# Designing a minibinder against a Lysobacter STAS/SEC14 domain-containing protein

A tryptophan marks one end of the binding site on this target, a STAS/SEC14 domain-containing protein from Lysobacter. From there, a helix runs past a leucine and a methionine to a cluster of charged side chains. The binder has 67 residues and meets this surface with two helices joined by a loop.

Target sequence: MDAPKVPFEVTFQLSGKRLRAEISGVHDTWEVMLSRWMDIADEVRRRRPTQLLVVDRMAGNPMAPGDRQRFIAALIGQGLEGVRIAYVEAHDDRIPLAESVEILARERGYAVRVFGNEAAASVWLTYGEE

Starting binder sequence: NRTYTLEDVFEELAQMKERYLAAIEAAGLSPEEQERILPLFAPRLEKRYRELLAELEESRAAEEAAQ

This is the structural model for those sequences.
């Protein structure tokens, strides 16, 4: 308790051109979500992968509907534009929110898709269409 | 071929800080939202600094061993 607590942990594993980011934590908020995606973007800039696999195990509802466009705006120019992104949502009830963000991101030119399981995401990163 | 230096460490941290500020600006975070998010960024900058110093020491050691 002596240092500021970050309410999530992101772990990274690079394998070839694929960066895997696994997120864990229990109380997702708008600020926490933006903070962890900035960490992901920073690692993408450092490691320069062509594939990003995000496995998100956070619980909670981090966004009001209006926050989705603000989230996308915050990440423009942060290094994710040239990377094929598979986002794996561990909580079924969060999938519709994730899919609404996917739509907005794809409108901005991001190569992103949402999945309910990591195996499907991995296949799409390797073989999938845009 | 370029030797990794302490100046490179500080430049990476400066760029990371600039990207946080750009994200805050682009998302239009309110002052209240900024007060909540900035404590999340500060520990990440400190953690990255320690990681970059460790990488610098490894790079210097490898360079000296190769000489």
């Amino acid at each position: 308790m002596d240092a500021p607590k970050v309410p999530f942990e992101v772990t990274f594993q690079l394998s070839g051109k694929r960066l895997r980011a696994e997120i864990s934590g229990v109380h997702d908020t708008w600020e926490v979500m933006l903070s962890r995606w900035m960490d992901i973007a920073d690692e993408v800039r450092r490691r320069r992968p062509t594939q990003l696999l995000v496995v998100d195990r956070m619980a909670g509802n981090p966004m009001a509907p209006g926050d989705r466009q603000r989230f996308i705006a915050a990440l423009i120019g942060q290094g994710l534009e040239g990377v094929r992104i598979a986002y794996v949502e561990a909580h079924d009830d969060r999938i519709p929110l994730a899919e609404s963000v996917e739509i907005l991101a794809r409108e901005r030119g991001y190569a992103v898709r949402v999945f309910g399981n990591e195996a499907a995401a991995s296949v799409w990163l390797t073989y999938g269409e845009e | 071929n370029r030797t990794y230096t302490l100046e490179d460490v500080f430049e990476e941290l400066a760029q990371m800080k600039e990207r946080y500020l750009a994200a805050i600006e682009a998302a239009g975070l309110s002052p209240e939202e900024q007060e909540r998010i900035l404590p999340l960024f500060a520990p990440r900058l400190e953690k990255r600094y320690r990681e970059l110093l460790a990488e610098l020491e490894e790079s210097r050691a490898a360079e000296e061993a190769a000489q």

All structures and binding effects here come from computation, not measurement. Each mutant is compared with the parent sequence, meaning the best design so far. Target residues are labelled as such, and all others belong to the binder.

Mutant 1. The R19D/R36Y variant is predicted to bind far less strongly than the parent sequence. In the parent, R19 on helix 1 rests against target R45 and makes a backbone hydrogen bond with target Q78, while R36 on helix 2 forms a salt bridge with target E31. Tyrosine cannot keep that charge pair, which may matter, but the mutant has no reliable modelled position from which to tell.

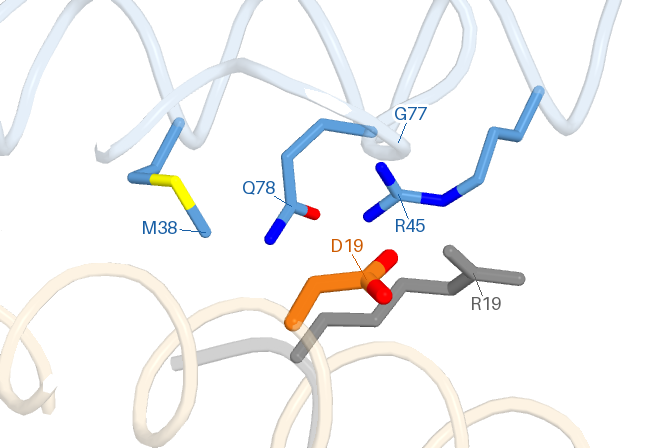
R19D overlaid on the parent's pose near target M38, R45 and Q78, with the old side chain gray, the new one orange and target residues blue. Throughout, dashed lines are the polar contacts of just the one model drawn; the text follows the consensus of the predictions, so the two can differ.

Mutant 2. Carrying R19K, I37V and R44L, the modelled complex appears much less stable. The parent's I37 touches target E31 and L34, and its R44, also on helix 2, lies against target D39. The swaps trim both side chains and leave a positive charge beside target R45. No dependable arrangement emerges, so the contacts cannot identify the cause.

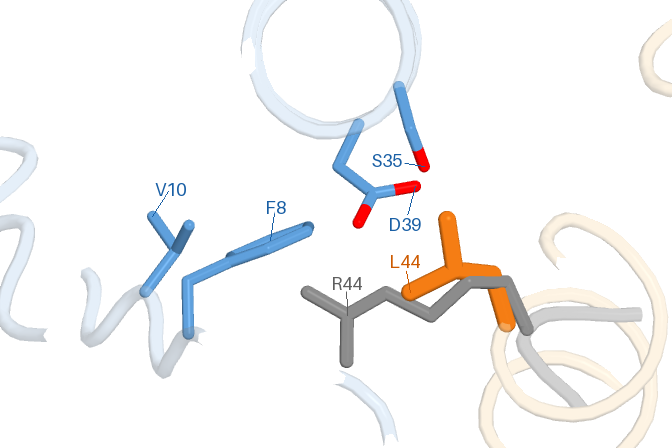
R44L overlaid on the parent's pose near target F8, S35 and D39.

Mutant 3. The prediction for R19E, Y20F and R48D is severely impaired binding. Y20 on helix 1 ordinarily leans on target M38, and R48 on helix 2 pairs with target D42 and E43. The mutant's placement is uncertain, but an aspartate facing those two acids could turn attraction into repulsion.

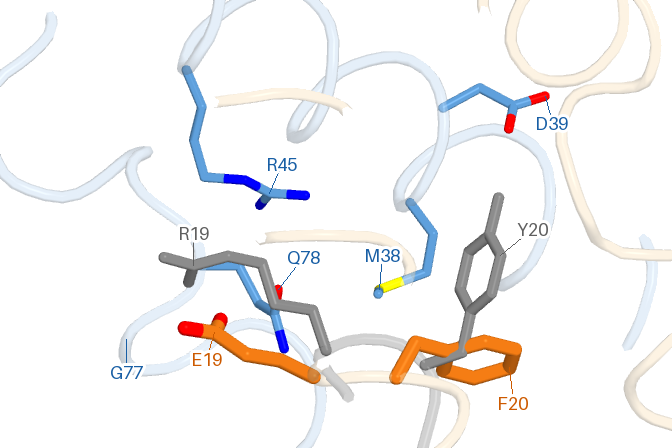
Y20F and R19E overlaid on the parent's pose near target M38, R45 and Q78.

Mutant 4. The A26H/L29F variant is expected to bind the target worse. A26 on helix 1 only grazes target A73 and A74, whereas histidine settles against target A73. In the loop, phenylalanine keeps L29's contact with target W30 and also reaches target L34 and R70. However, the binder's E33 loses its hydrogen bond to target W30, so the added bulk may disturb the neighbouring fit.

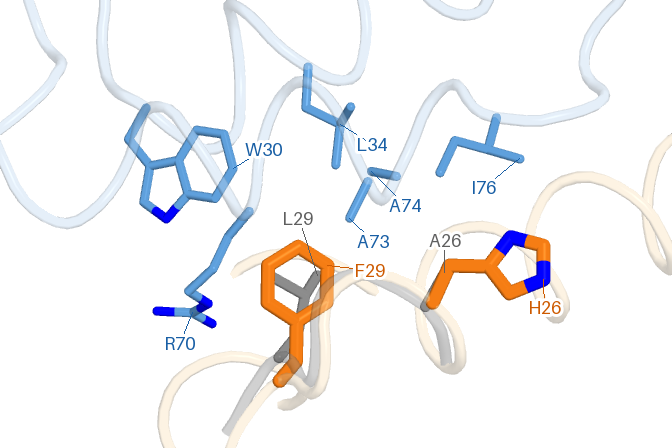
L29F and A26H with target W30, L34, R70 and A73.

Mutant 5. With R19N and R44L, computed affinity improves over the parent sequence. Asparagine keeps the contact with target R45 and the backbone hydrogen bond to target Q78, while removing a positive charge that plausibly repels that arginine. Leucine takes over R44's contact with target D39. Elsewhere, K47 gains a salt bridge to target D39, and E51 comes near the like-charged target E43. Neither swap can take sole credit, and both enter the parent sequence.

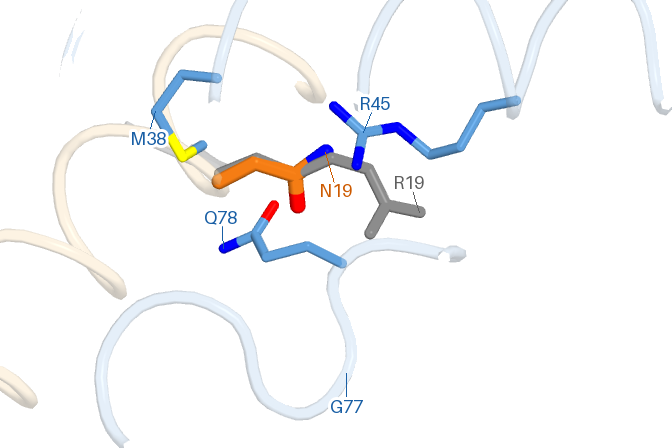
R19N with target M38, R45 and Q78.

Mutant 6. The Y20F/I37M variant is predicted to bind far less strongly. In the new parent, Y20 touches target M38 and D42 and hydrogen-bonds to the latter. Phenylalanine lacks the hydroxyl for that bond, and methionine puts a longer, more flexible chain beside target E31 and L34. Either could explain why the binder finds no convincing position.

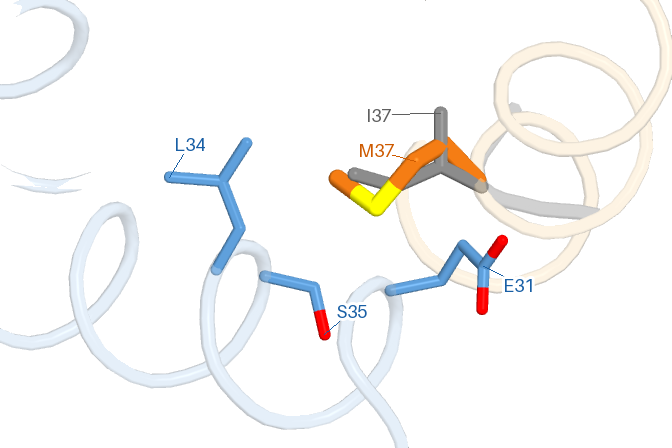
I37M overlaid on the parent's pose near target E31, L34 and S35.

Mutant 7. Carrying F41Y and E55Q, the computed complex appears much less stable. On helix 2, the parent's F41 sits against target S35 and M38, and E55 pairs with target R46. Tyrosine adds a hydroxyl that may be costly to bury, while glutamine gives up the charge. Both explanations are tentative because the mutant's geometry is unresolved.

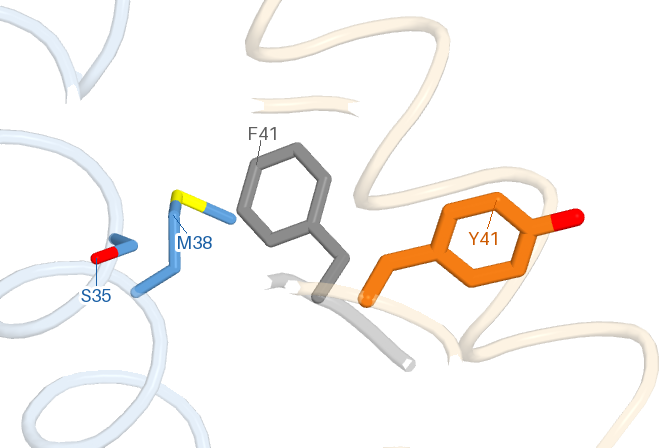
F41Y overlaid on the parent's pose near target S35 and M38.

Mutant 8. For A22V, A23K and E51S, modelling gives sharply impaired binding. A22 merely brushes target Q78, but A23 nestles against target M38 and A74, where a long, charged lysine may not fit. Serine also cannot replace E51's salt bridge with target R46. There is no trustworthy structure to separate these effects.

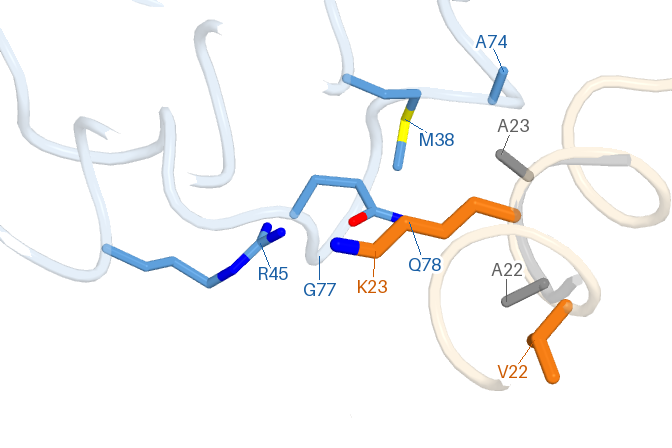
A23K and A22V overlaid on the parent's pose near target M38, A74 and Q78.

Mutant 9. The A27L/P43N/R48I variant is expected to bind far worse. In the parent, A27 touches target R70 and makes a backbone hydrogen bond with it, P43 meets target V6, and R48 forms salt bridges with target D39 and E43. The mutant shifts on the target: L27 only skims target P65, while N43 and I48 hold no lasting contact. A23 and F41 also leave target M38, and L40 leaves target S35. Crowding at position 27, lost charge pairing or both may dislodge the binder.

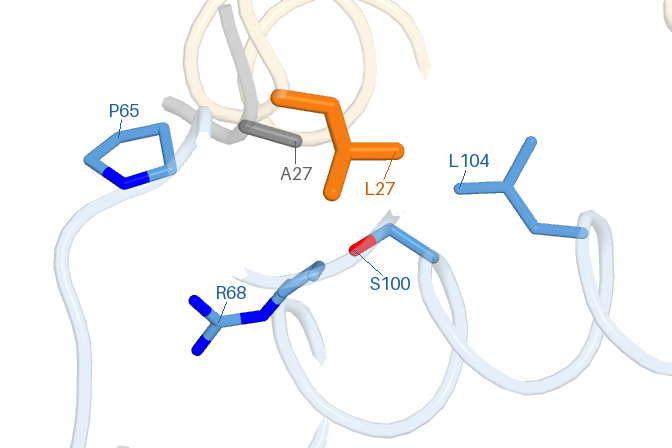
A27L near target P65, R68, S100 and L104, with the parent overlaid on the mutant's pose.

Mutant 10. With E33L and L44V, computed affinity declines steeply. E33, early in helix 2, lies against target W30 and pairs with target R70, despite the nearby negative charge of target E31. Leucine cannot form that salt bridge, and valine may be too short to match L44's contact with target D39. The mutant cannot be placed reliably.

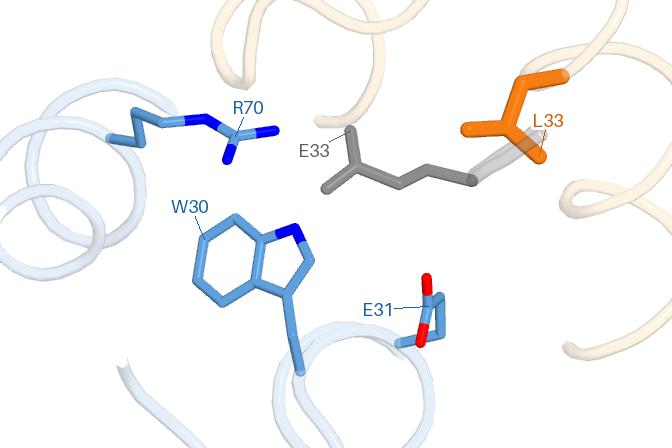
E33L overlaid on the parent's pose near target W30, E31 and R70.

Mutant 11. The M16Y/R48V variant is predicted to bind much less strongly, with no clear bound arrangement. The parent's M16 and R48 both touch target D42, and R48 adds a hydrogen bond to the backbone of target D39 alongside its salt bridges. Valine offers none of this polar chemistry, though a rigid ring at position 16 could also interfere.

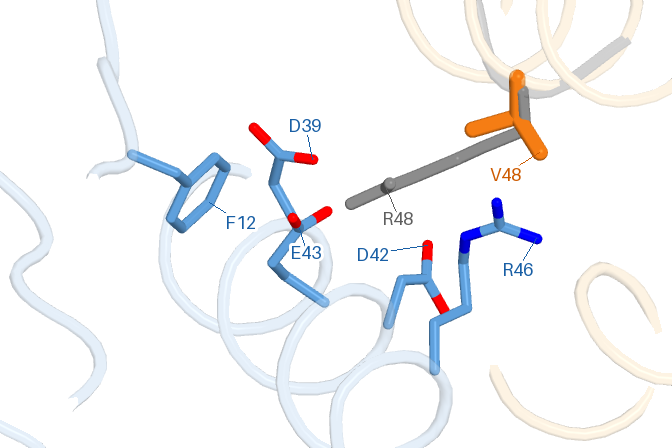
R48V overlaid on the parent's pose near target D39, D42, E43 and R46.

Mutant 12. Carrying E12Y, E33Q and E51K, the modelled complex appears far less stable. All three glutamates form salt bridges in the parent: E12 and E51 with target R46, and E33 with target R70. The new contacts are uncertain, but removing three acids and setting a lysine near target R46 plausibly spoils the charge match.

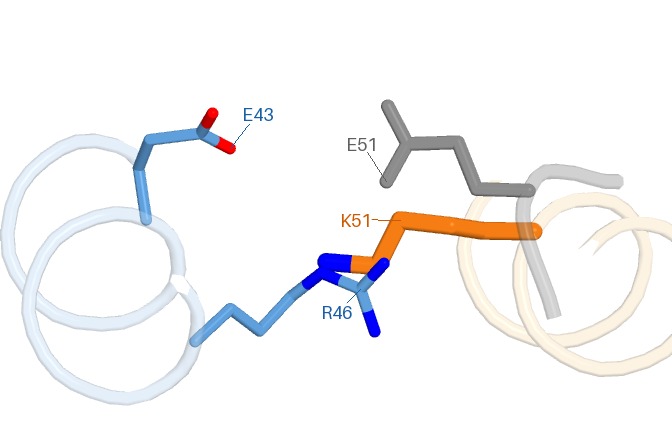
E51K overlaid on the parent's pose near target E43 and R46.

Mutant 13. The prediction for A22M, A27D and E33V is greatly impaired binding, without a settled position on the target. A22 is peripheral, whereas A27 and E33 both engage target R70. An aspartate near that arginine might seem attractive, but a charge in alanine's snug spot may be hard to accommodate, and valine removes the existing salt bridge.

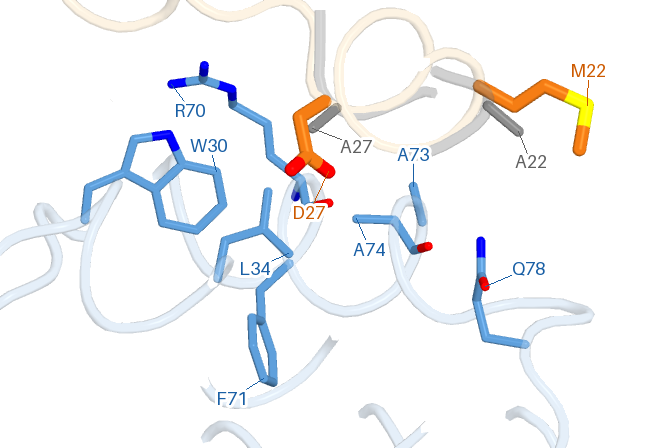
A27D and A22M overlaid on the parent's pose near target R70, A74 and Q78.

Mutant 14. The N19R/K47R/E55M variant is expected to bind about as well as the parent sequence, which stays in place. R19 again faces the like charge of target R45, but keeps the backbone hydrogen bond to target Q78 and adds packing there. R47 preserves the salt bridge to target D39, while M55 trades a salt bridge with target R46 for a glancing touch. These effects may be small or may cancel, which cautions against crediting R19N alone for mutant 5.

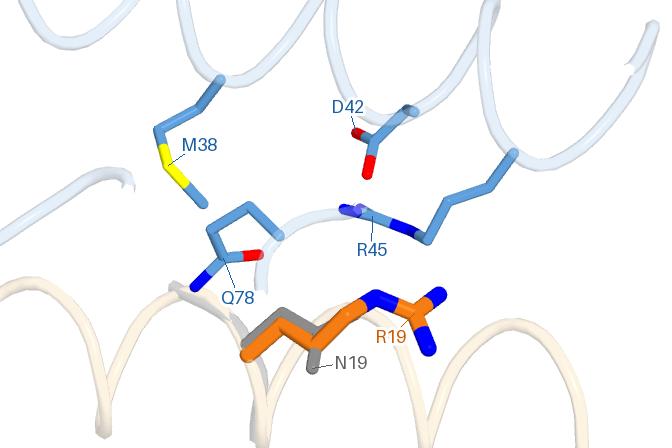
N19R with target M38, D42, R45 and Q78.

Mutant 15. With L29E and L44I, computed affinity falls far below the parent's. L29 offers target W30 a nonpolar surface, which a charged glutamate would imitate poorly. Isoleucine branches closer to the backbone than L44 and may fit differently against target D39. Without a credible structure, the cause stays open.

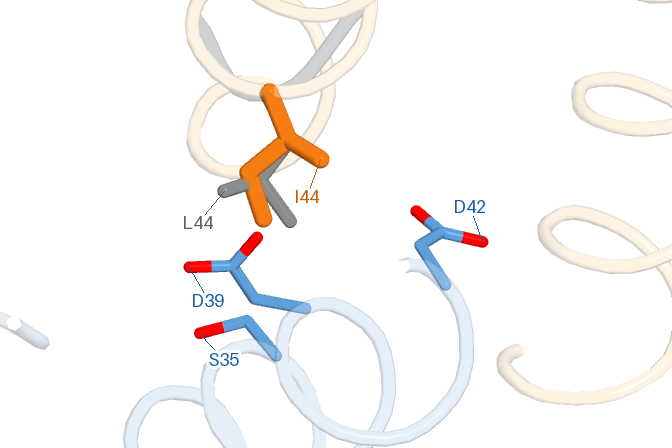
L44I overlaid on the parent's pose near target S35, D39 and D42.

Mutant 16. The L29W/R36K/R48A variant is predicted to bind far less strongly, and its position is poorly defined. Tryptophan may crowd the loop against target W30, while lysine at least keeps the charge that R36 offers target E31. Alanine forfeits R48's salt bridges to target D39 and E43, a likely contributor to the loss.

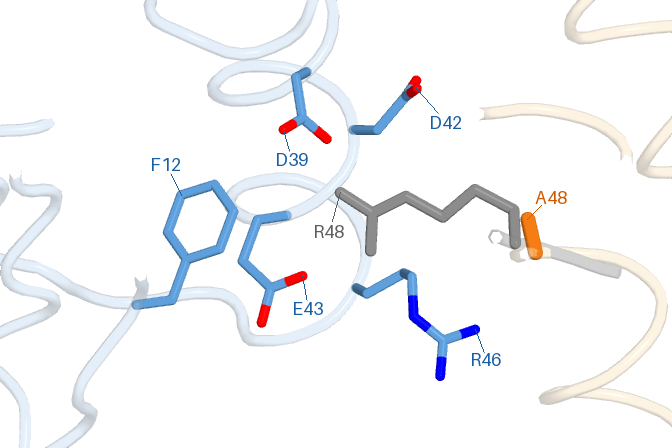
R48A overlaid on the parent's pose near target D39, D42, E43 and R46.

Mutant 17. Carrying I37V, P43A and S59D, the modelled complex appears more stable, and all three swaps are kept. Valine retains I37's contact with target E31 but releases target L34, which F41 now reaches, perhaps because the smaller neighbour makes room. P43's contact with target V6 gives way to A43 lightly brushing target P4 and V6, and alanine may favor a more regular helix. Position 59 has no persistent contact before or after, so contacts explain nothing there. I37V and R44L also occur in mutant 2, suggesting that its loss reflects R19K or the particular combination.

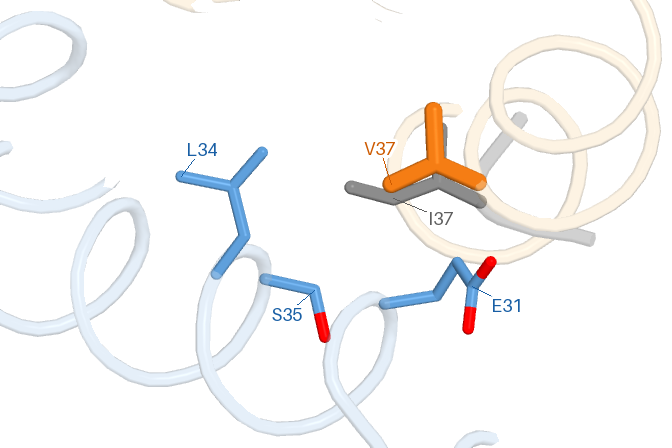
I37V with target E31, L34 and S35.

Mutant 17 is the best design overall. It carries R19N, I37V, P43A, R44L and S59D, has a confidently modelled interface, and is predicted to bind far better than the starting binder.

Final binder sequence: NRTYTLEDVFEELAQMKENYLAAIEAAGLSPEEQERVLPLFAALLEKRYRELLAELEEDRAAEEAAQ

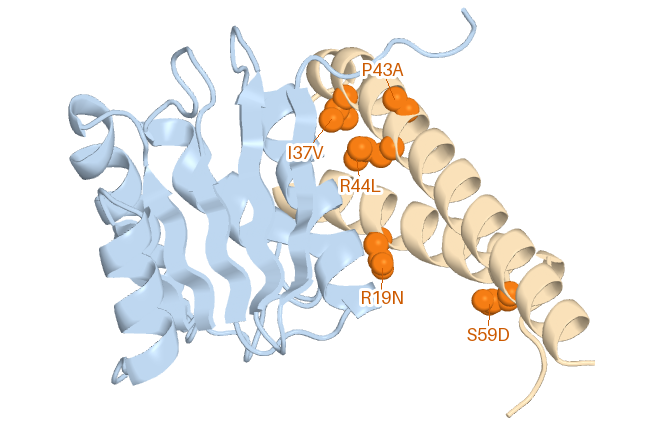
The whole final complex, with the target pale blue, the binder pale orange and side chains that differ from the start as orange spheres.

What does this target want from a binder? Every mutant combines swaps, so preferences at single positions are inferences. At the centre, the predictions favor closely fitted, largely nonpolar side chains: F41 against target L34, S35 and M38, L40 against target V6, V32 and S35, and small alanines at 23 and 27 beside target A74. Y20 both covers target M38 and hydrogen-bonds to target D42. Leucine suits position 29 at target W30 and position 44 at target D39. The best design also has a compact valine at 37 and a neutral asparagine at 19, although arginine at 19 can be tolerated.

Around that centre, the predictions favor complementary charges: E33 for target R70, R36 for target E31, lysine or arginine at 47 for target D39, and R48 for target D39 and E43. E55 pairs with target R46 but seems more dispensable. The clearest things to avoid are replacing R48 or E33, since every mutant that does so is predicted to bind far worse. The predictions also discourage removing Y20's hydroxyl, enlarging A23 or A27, putting an aromatic or acidic residue at 29, and using valine or isoleucine at 44.